Substitutions in a helical minibinder against a bacterial transcriptional regulatory protein

The starting design was an 87-residue minibinder with two long helices, modelled lying across two regions of a bacterial transcriptional regulatory protein.

Target: MSDITVLIVEDDIKISEIHKMFVQKVEGFSLCGIANSISDAEKMIDILQPDLLLLDLYFPEGSGMELLREIRASSKSLDVILITAAQEMKALQDALHGGVYDYIVKPVIFERFEESLLQYKSHQQKIINSDSFDQKDIDGYFRSQKSTVDYADNIPKGIDPITLKKLKKRLKEAELNGMSAEEVGELVGTSRSTARRYLEYLISIDYLYADQVYGTVGRPERKYFMK

Starting binder: SEELEEEIERLEREIRILKNIMDDLYRGWYLEAQRMVEEVEGLGEEAKEEAEREIEELENETEEQAEEFFYLREQAKRELAEARRRL

Backbone model:
């Protein structure tokens, strides 16, 4: 099976080089080009006929939304993943309506980028085969997450190992199943912000997951759960 | 119908993307908060307290941004439930 060809559309050269390295690390994908402007992207789409576009909406000369609309108005079967800042709700709603496959908010870490691409690859295989979820993709995702957790010196400098150990113990004892950062802070004797830093770290190493739910006063809250 | 099945698929995608956006916002906040904590490592208590206030302000902004996406996601969930009932 040939690789899914990817065109990167990003005006910031440093960011486009990072995304290039990310694409090269994901099995089943190959980079066919990098466009640093909307006009270059238009030309390269015609010439290279990519399968997948990684598109930033913000450009000095205009909006990537115009490019997205042109792609959708054409007969081309080109899938789009947005990688951009989430600064304007209207632009996001327009992009979602325009049928993008995924929307990644900058800054992008490799694990999030990889997840999006592998999910896309799995989805394309399902369309072709009309099958349910691919077991190999699930297993590959598991192994990737596990290897990012294995380093003994991976703990970030802003995370105190003693506090982290205490927090993990308290979460296990409480049988964490839907607590807010404020509730966790009360549980372990820290501020809400400090508790959230540790909780988001634990999400990054796949120890926890989070979801947004209605809180006690009807306002949404981010709640944390054991995996 | 095929139209209804396509609507369900679109709504499922939107619900997934909106959750991903909210997760991405908090990840961005976390990364910035870590940089702020690191910048004041080894400094006095006043600098650390100032960083904590800035981290909390950024946290409040992040929560405000995420709230908008939450309501869009809840609307999409309601539309999905209705579409599934008609299928």
């Amino acid at each position: 099976m040939s690789d899914i060809t990817v065109l990167i559309v990003e005006d910031d050269i440093k960011i486009s080089e990072i995304h290039k390295m990310f694409v090269q690390k994901v099995e089943g994908f190959s980079l066919c080009g990098i466009a640093n402007s909307i006009s270059d992207a238009e030309k390269m789409i015609d010439i290279l006929q990519p399968d997948l576009l990684l598109l930033d909406l913000y450009f000095p000369e205009g909006s990537g939304m115009e490019l997205l609309r042109e792609i959708r108005a054409s007969s081309k079967s080109l899938d789009v993943i947005l990688i951009t800042a989430a600064q304007e709700m209207k632009a996001l709603q327009d992009a979602l309506h325009g049928g993008v496959y995924d929307y990644i908010v900058k800054p992008v870490i490799f694990e999030r980028f990889e997840e999006s691409l592998l999910q896309y690859k799995s989805h394309q295989q399902k369309i072709i085969n009309s099958d349910s979820f691919d077991q190999k993709d699930i297993d590959g995702y598991f192994r990737s997450q596990k290897s990012t957790v294995d380093y003994a010196d991976n703990i970030p400098k802003g995370i105190d190992p003693i506090t982290l150990k205490k927090l993990k113990k308290r979460l296990k004892e409480a049988e964490l199943n839907g607590m807010s950062a404020e509730e966790v802070g009360e549980l372990v004797g820290t501020s809400r912000s400090t508790a959230r830093r540790y909780l988001e770290y634990l999400i990054s190493i796949d120890y926890l997951y989070a979801d947004q739910v209605y809180g006690t006063v009807g306002r949404p809250e981010r709640k944390y759960f054991m995996k | 119908s095929e139209e209804l099945e396509e609507e369900i698929e679109r709504l499922e995608r939107e619900i997934r993307i909106l959750k991903n956006i909210m997760d991405d916002l908090y990840r961005g906040w976390y990364l910035e908060a870590q940089r702020m904590v690191e910048e004041v490592e080894g400094l006095g208590e006043e600098a650390k307290e100032e960083a904590e206030r800035e981290i909390e302000e950024l946290e409040n902004e992040t929560e405000e941004q995420a709230e908008e996406f939450f309501y869009l996601r809840e609307q999409a969930k309601r539309e999905l439930a209705e579409a599934r009932r008609r299928l």

Binder I17, L18, I21 and F69 covered a hydrophobic patch around target M89, L92 and L96. Binder Y26, W29 and Y30 lay along the target helix carrying R196 and R197, while E59 and E63 formed salt bridges with target R192 and R196. Nothing was measured in a lab, so every structure and effect here is a computed prediction. Each candidate was built on and compared with the reference, the best design up to that point.

The first candidate was R27I. Binder R27 rested against target I109, close to the like charge of R112. Predicted affinity was much lower, and no reliable binding pose emerged. Removing a repulsion might have seemed attractive, and the contacts did not explain the loss.

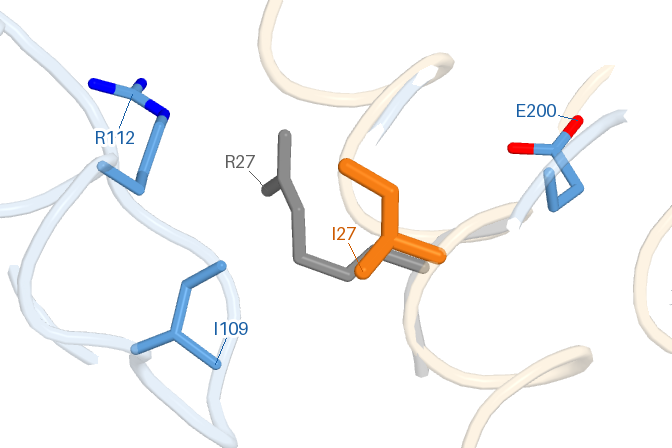
R27I overlaid on the reference pose, with the old side chain gray, the new one orange and target I109, R112 and E200 blue. Here and below, any dashes link polar atoms that lie close in one sampled model; the description keeps to bonds found in a majority of the models.

I55L changed a residue on the binder's second helix that only grazed target S193. It was expected to hurt badly, leaving the model unable to place the binder with confidence. So slight a contact offered no explanation.

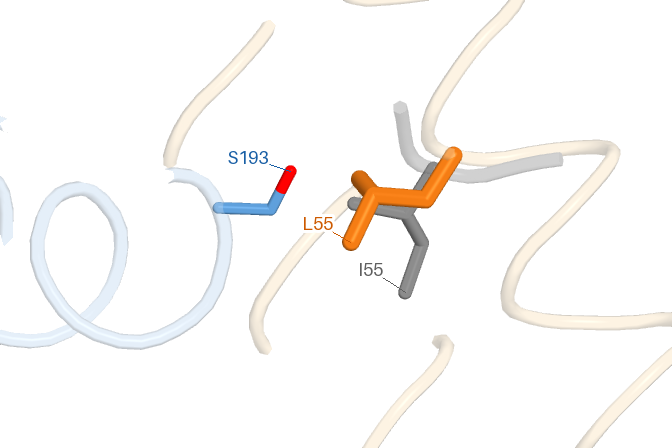
I55L overlaid on the reference pose beside target S193.

In L25I, the original leucine on the first helix lightly brushed target A86 and V105. This candidate underperformed severely in silico and had no dependable pose. Isoleucine branches closer to the backbone, which may have disturbed local packing.

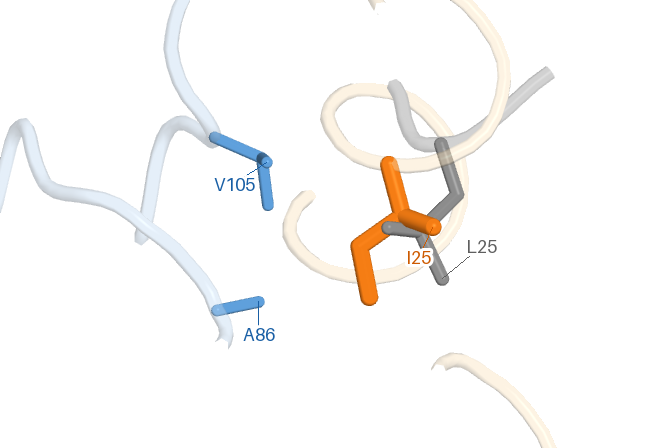
L25I overlaid on the reference pose near target A86 and V105.

I55N returned to the isoleucine beside target S193. It was predicted to be harmless, but was not kept. Asparagine still just reached S193, and binder E52 gained a hydrogen bond to target S191. The position evidently did not require a hydrophobic residue, which left the leucine result unexplained.

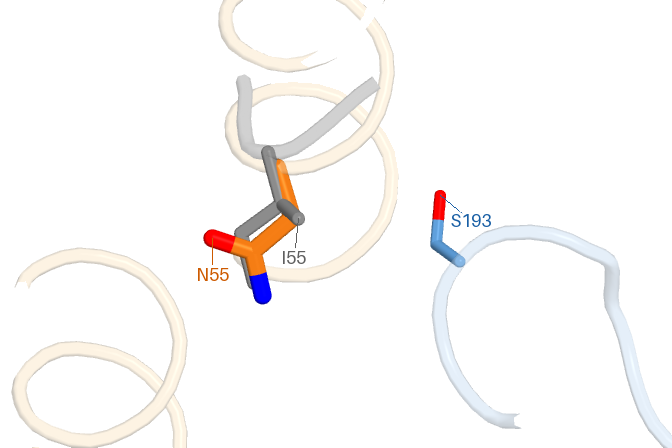
I55N beside target S193.

Next came L18Q/L25F/E38Q/F69A. Binder L18 had contacted target L96, L25 had skimmed A86 and V105, E38 had leaned on K157, and F69 had covered M89 and L92. The result was expected to be a far weaker binder, with no trustworthy pose. Stripping hydrophobic cover through L18Q and F69A was a plausible cause, though L25 had also been sensitive on its own.

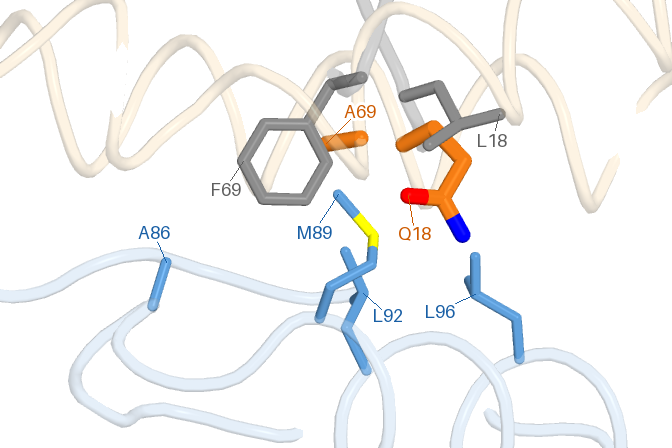
F69A and L18Q overlaid on the reference pose with target A86, M89, L92 and L96.

R16Y/I17A/V37Q/E59P also touched both regions. Binder R16 had hydrogen-bonded to the target Y101 backbone and touched Q119, I17 had sat against L96, D102 and Y103, and V37 against R197. E59 had engaged R192, S193 and R196. The set was predicted to be very harmful, and its placement was uncertain. Shrinking I17 or replacing a salt-bridging acid with proline in mid-helix could each have contributed.

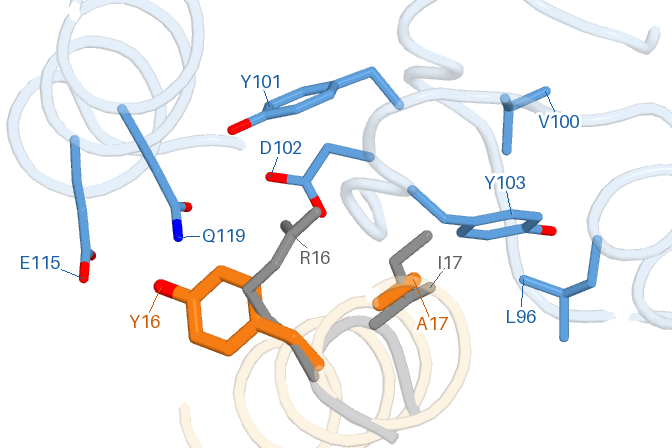
R16Y and I17A overlaid on the reference pose with target L96, V100, Y101, D102, Y103, E115 and Q119.

In G28I/Y30F/A33S/E68Y, binder G28 had hardly reached target P107, Y30 had lain on R197, E200 and Y201, A33 on R197, and E68 on M89. This candidate outperformed the starting design in silico and became the reference. I28 nestled against V105 and P107, F30 and S33 kept their predecessors' partners, and Y68 retained M89 while hydrogen-bonding to Q93. Added nonpolar contact or the replacement of a helix glycine may have helped, but no single substitution could be credited.

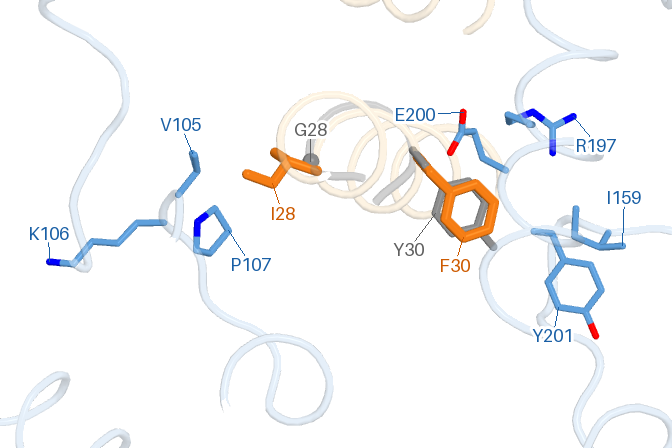
Y30F and G28I with target V105, K106, P107, I159, R197, E200 and Y201.

I28A then trimmed the side chain lying on target V105 and P107. Predicted affinity was about the same, and I28 stayed. Alanine kept P107 but lost V105, suggesting that isoleucine's extra bulk was not needed for the earlier gain.

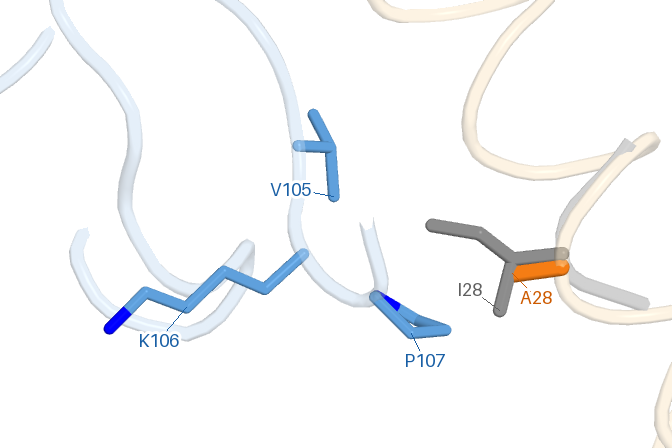
I28A near target V105, K106 and P107.

R16L/D23R/E59D/R73I altered charged residues. Binder R16 had bonded to the target Y101 backbone, D23 had paired with R222, E59 with R192 and R196, and R73 with D211. The combination was expected neither to help nor to hurt, and was set aside. L16 and I73 made no lasting target contact, and R23 paired with E115 despite nearby R112. D59 lost the hydrogen bond to S193 but kept the salt bridges, so a shorter acid appeared adequate.

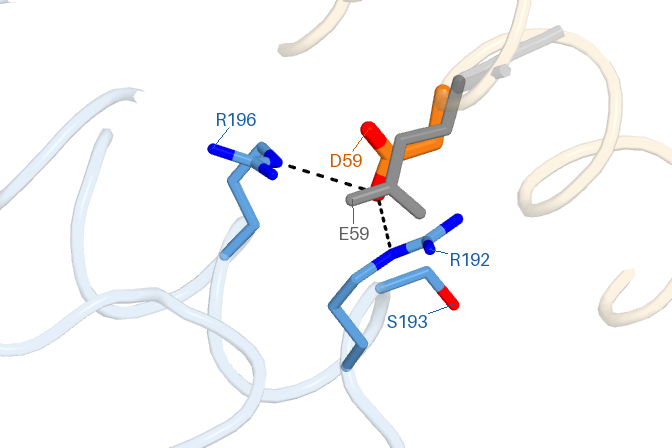
E59D with target R192, S193 and R196.

E12Y replaced a first-helix residue with no persistent target contact. It performed on a par with the reference in silico and was not adopted. Tyrosine reached target Q135 and I138, while binder L72 lost Q93. Extending this edge of the interface apparently brought no net benefit.

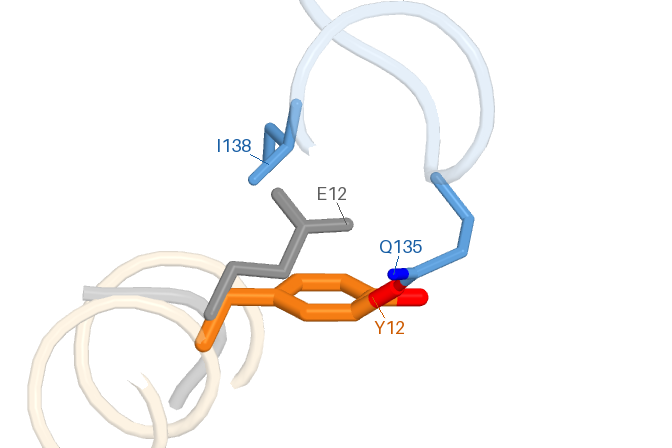
E12Y beside target Q135 and I138.

D24P changed a first-helix aspartate that hydrogen-bonded to the target V105 backbone and formed a salt bridge with R112. Predicted affinity was higher, and this became the reference. Proline gave up both polar interactions but stayed against V105. Binder Y26 gained target E200, while K19, N20 and R27 lost their contacts with A210, R112 and I109, respectively. Proline usually disrupts helices, but here a small bend, or a nonpolar ring beside valine, may have improved the fit.

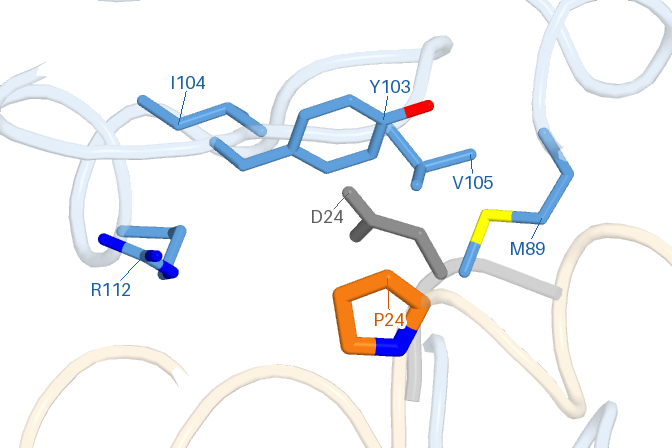
D24P with target M89, Y103, I104, V105 and R112.

With Q34L, the outgoing glutamine had touched target G158 and I159 and hydrogen-bonded to R197. The substitution was predicted to be harmless and was not retained. Leucine contacted P156, G158, I159 and R197, perhaps making up in packing for the lost hydrogen bond.

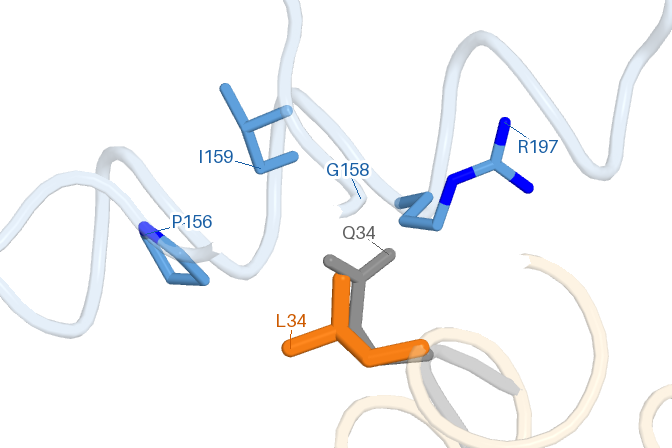
Q34L with target P156, G158, I159 and R197, the earlier binder overlaid on the new pose.

I21R/E38K/E59R/R73F followed. Binder I21 had rested on target L92, E38 on K157, and E59 between R192 and R196, while R73 now scarcely met Q212. The candidate was expected to be a much weaker binder and could not be reliably placed. Likely liabilities were a charge on the hydrophobic patch and new positive charges facing lysine and arginines, though their effects were not separated.

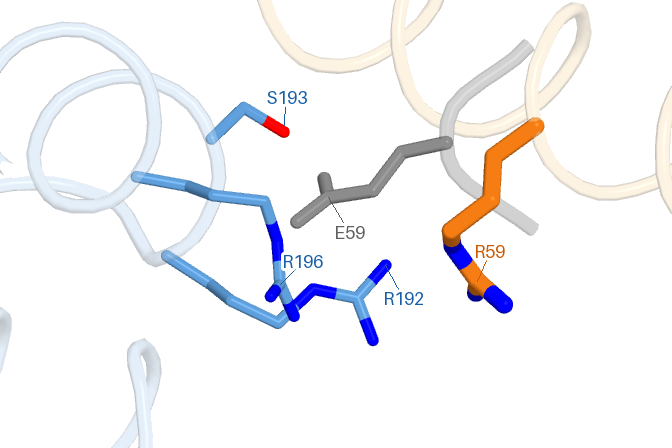
E59R overlaid on the reference pose with target R192, S193 and R196.

D23E lengthened the binder acid paired with target R222. Predicted affinity hardly moved, so D23 remained. Glutamate paired with R112 instead, apparently trading one salt bridge for another.

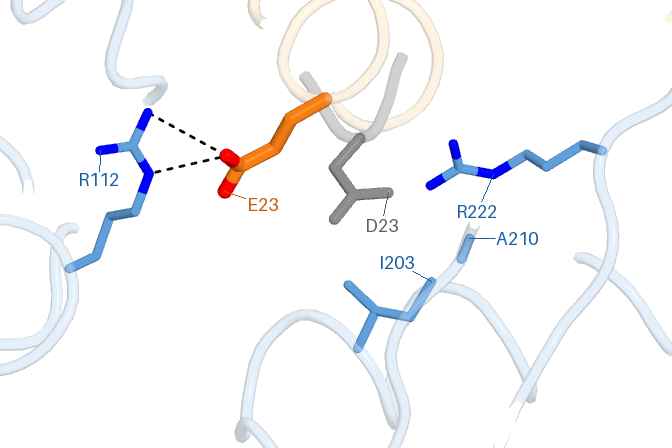
D23E with target R112, I203, A210 and R222.

In D23N/E41S/E56N/Y71G, binder D23 had paired with target R222, loop residue E41 had grazed K157, E56 had paired with R192, and Y71 had touched P220. The candidate matched the reference in silico and was not carried forward. N23 hydrogen-bonded to R222 and N56 to S193, while S41 and G71 had no stable contacts. The original salt bridges and the Y71 contact therefore seemed dispensable.

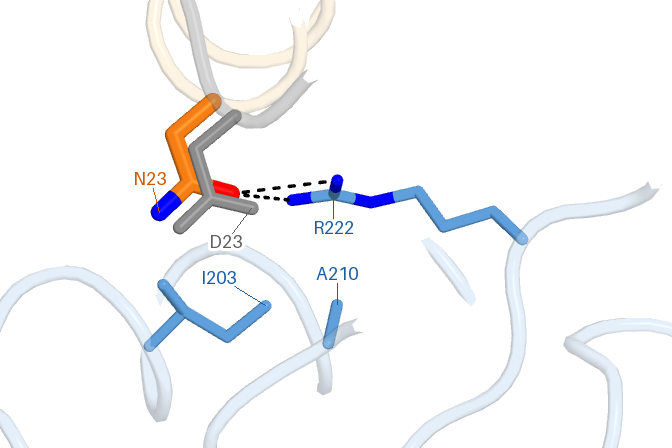
D23N with target I203, A210 and R222.

F70D replaced a second-helix ring lying on target Q212, Y214 and P220. It was expected to make little difference, and F70 stayed. Aspartate hydrogen-bonded to Q212 and still touched P220, while binder E74 picked up Y214. This surface seemed to accept polar contact in place of aromatic packing.

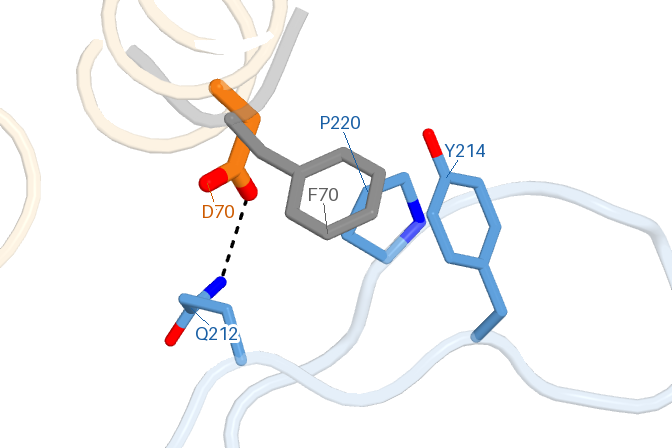
F70D with target Q212, Y214 and P220.

The best design overall carried D24P/G28I/Y30F/A33S/E68Y. It had a confidently modelled interface and was expected to be a stronger binder than the starting design.

Final binder: SEELEEEIERLEREIRILKNIMDPLYRIWFLESQRMVEEVEGLGEEAKEEAEREIEELENETEEQAEYFFYLREQAKRELAEARRRL

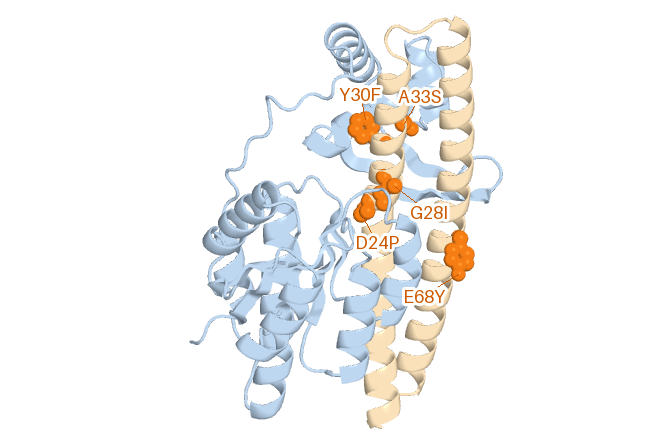
The final complex, with the target pale blue, the binder pale orange and side chains that differ from the start as orange spheres.

For this target, the predictions favored hydrophobic side chains at binder 17, 18, 21 and 69 over target L92 and L96, and an acid at 59, supported by E63, facing the R192/R196 cluster. That evidence came from modelled contacts and combined substitutions. Aromatics at binder 26, 29 and 30 lined the target's R196 to Y201 stretch throughout, although their removal was never tested. Near target V105, proline at binder 24 was favored over aspartate, and either isoleucine or alanine served at 28. Binder positions 12, 23, 34, 70 and 71 tolerated quite different chemistry. The predictions argued against shrinking or charging the hydrophobic patch, placing positive charge opposite the arginine cluster, and making R27I, L25I or I55L, each strongly unfavorable by itself.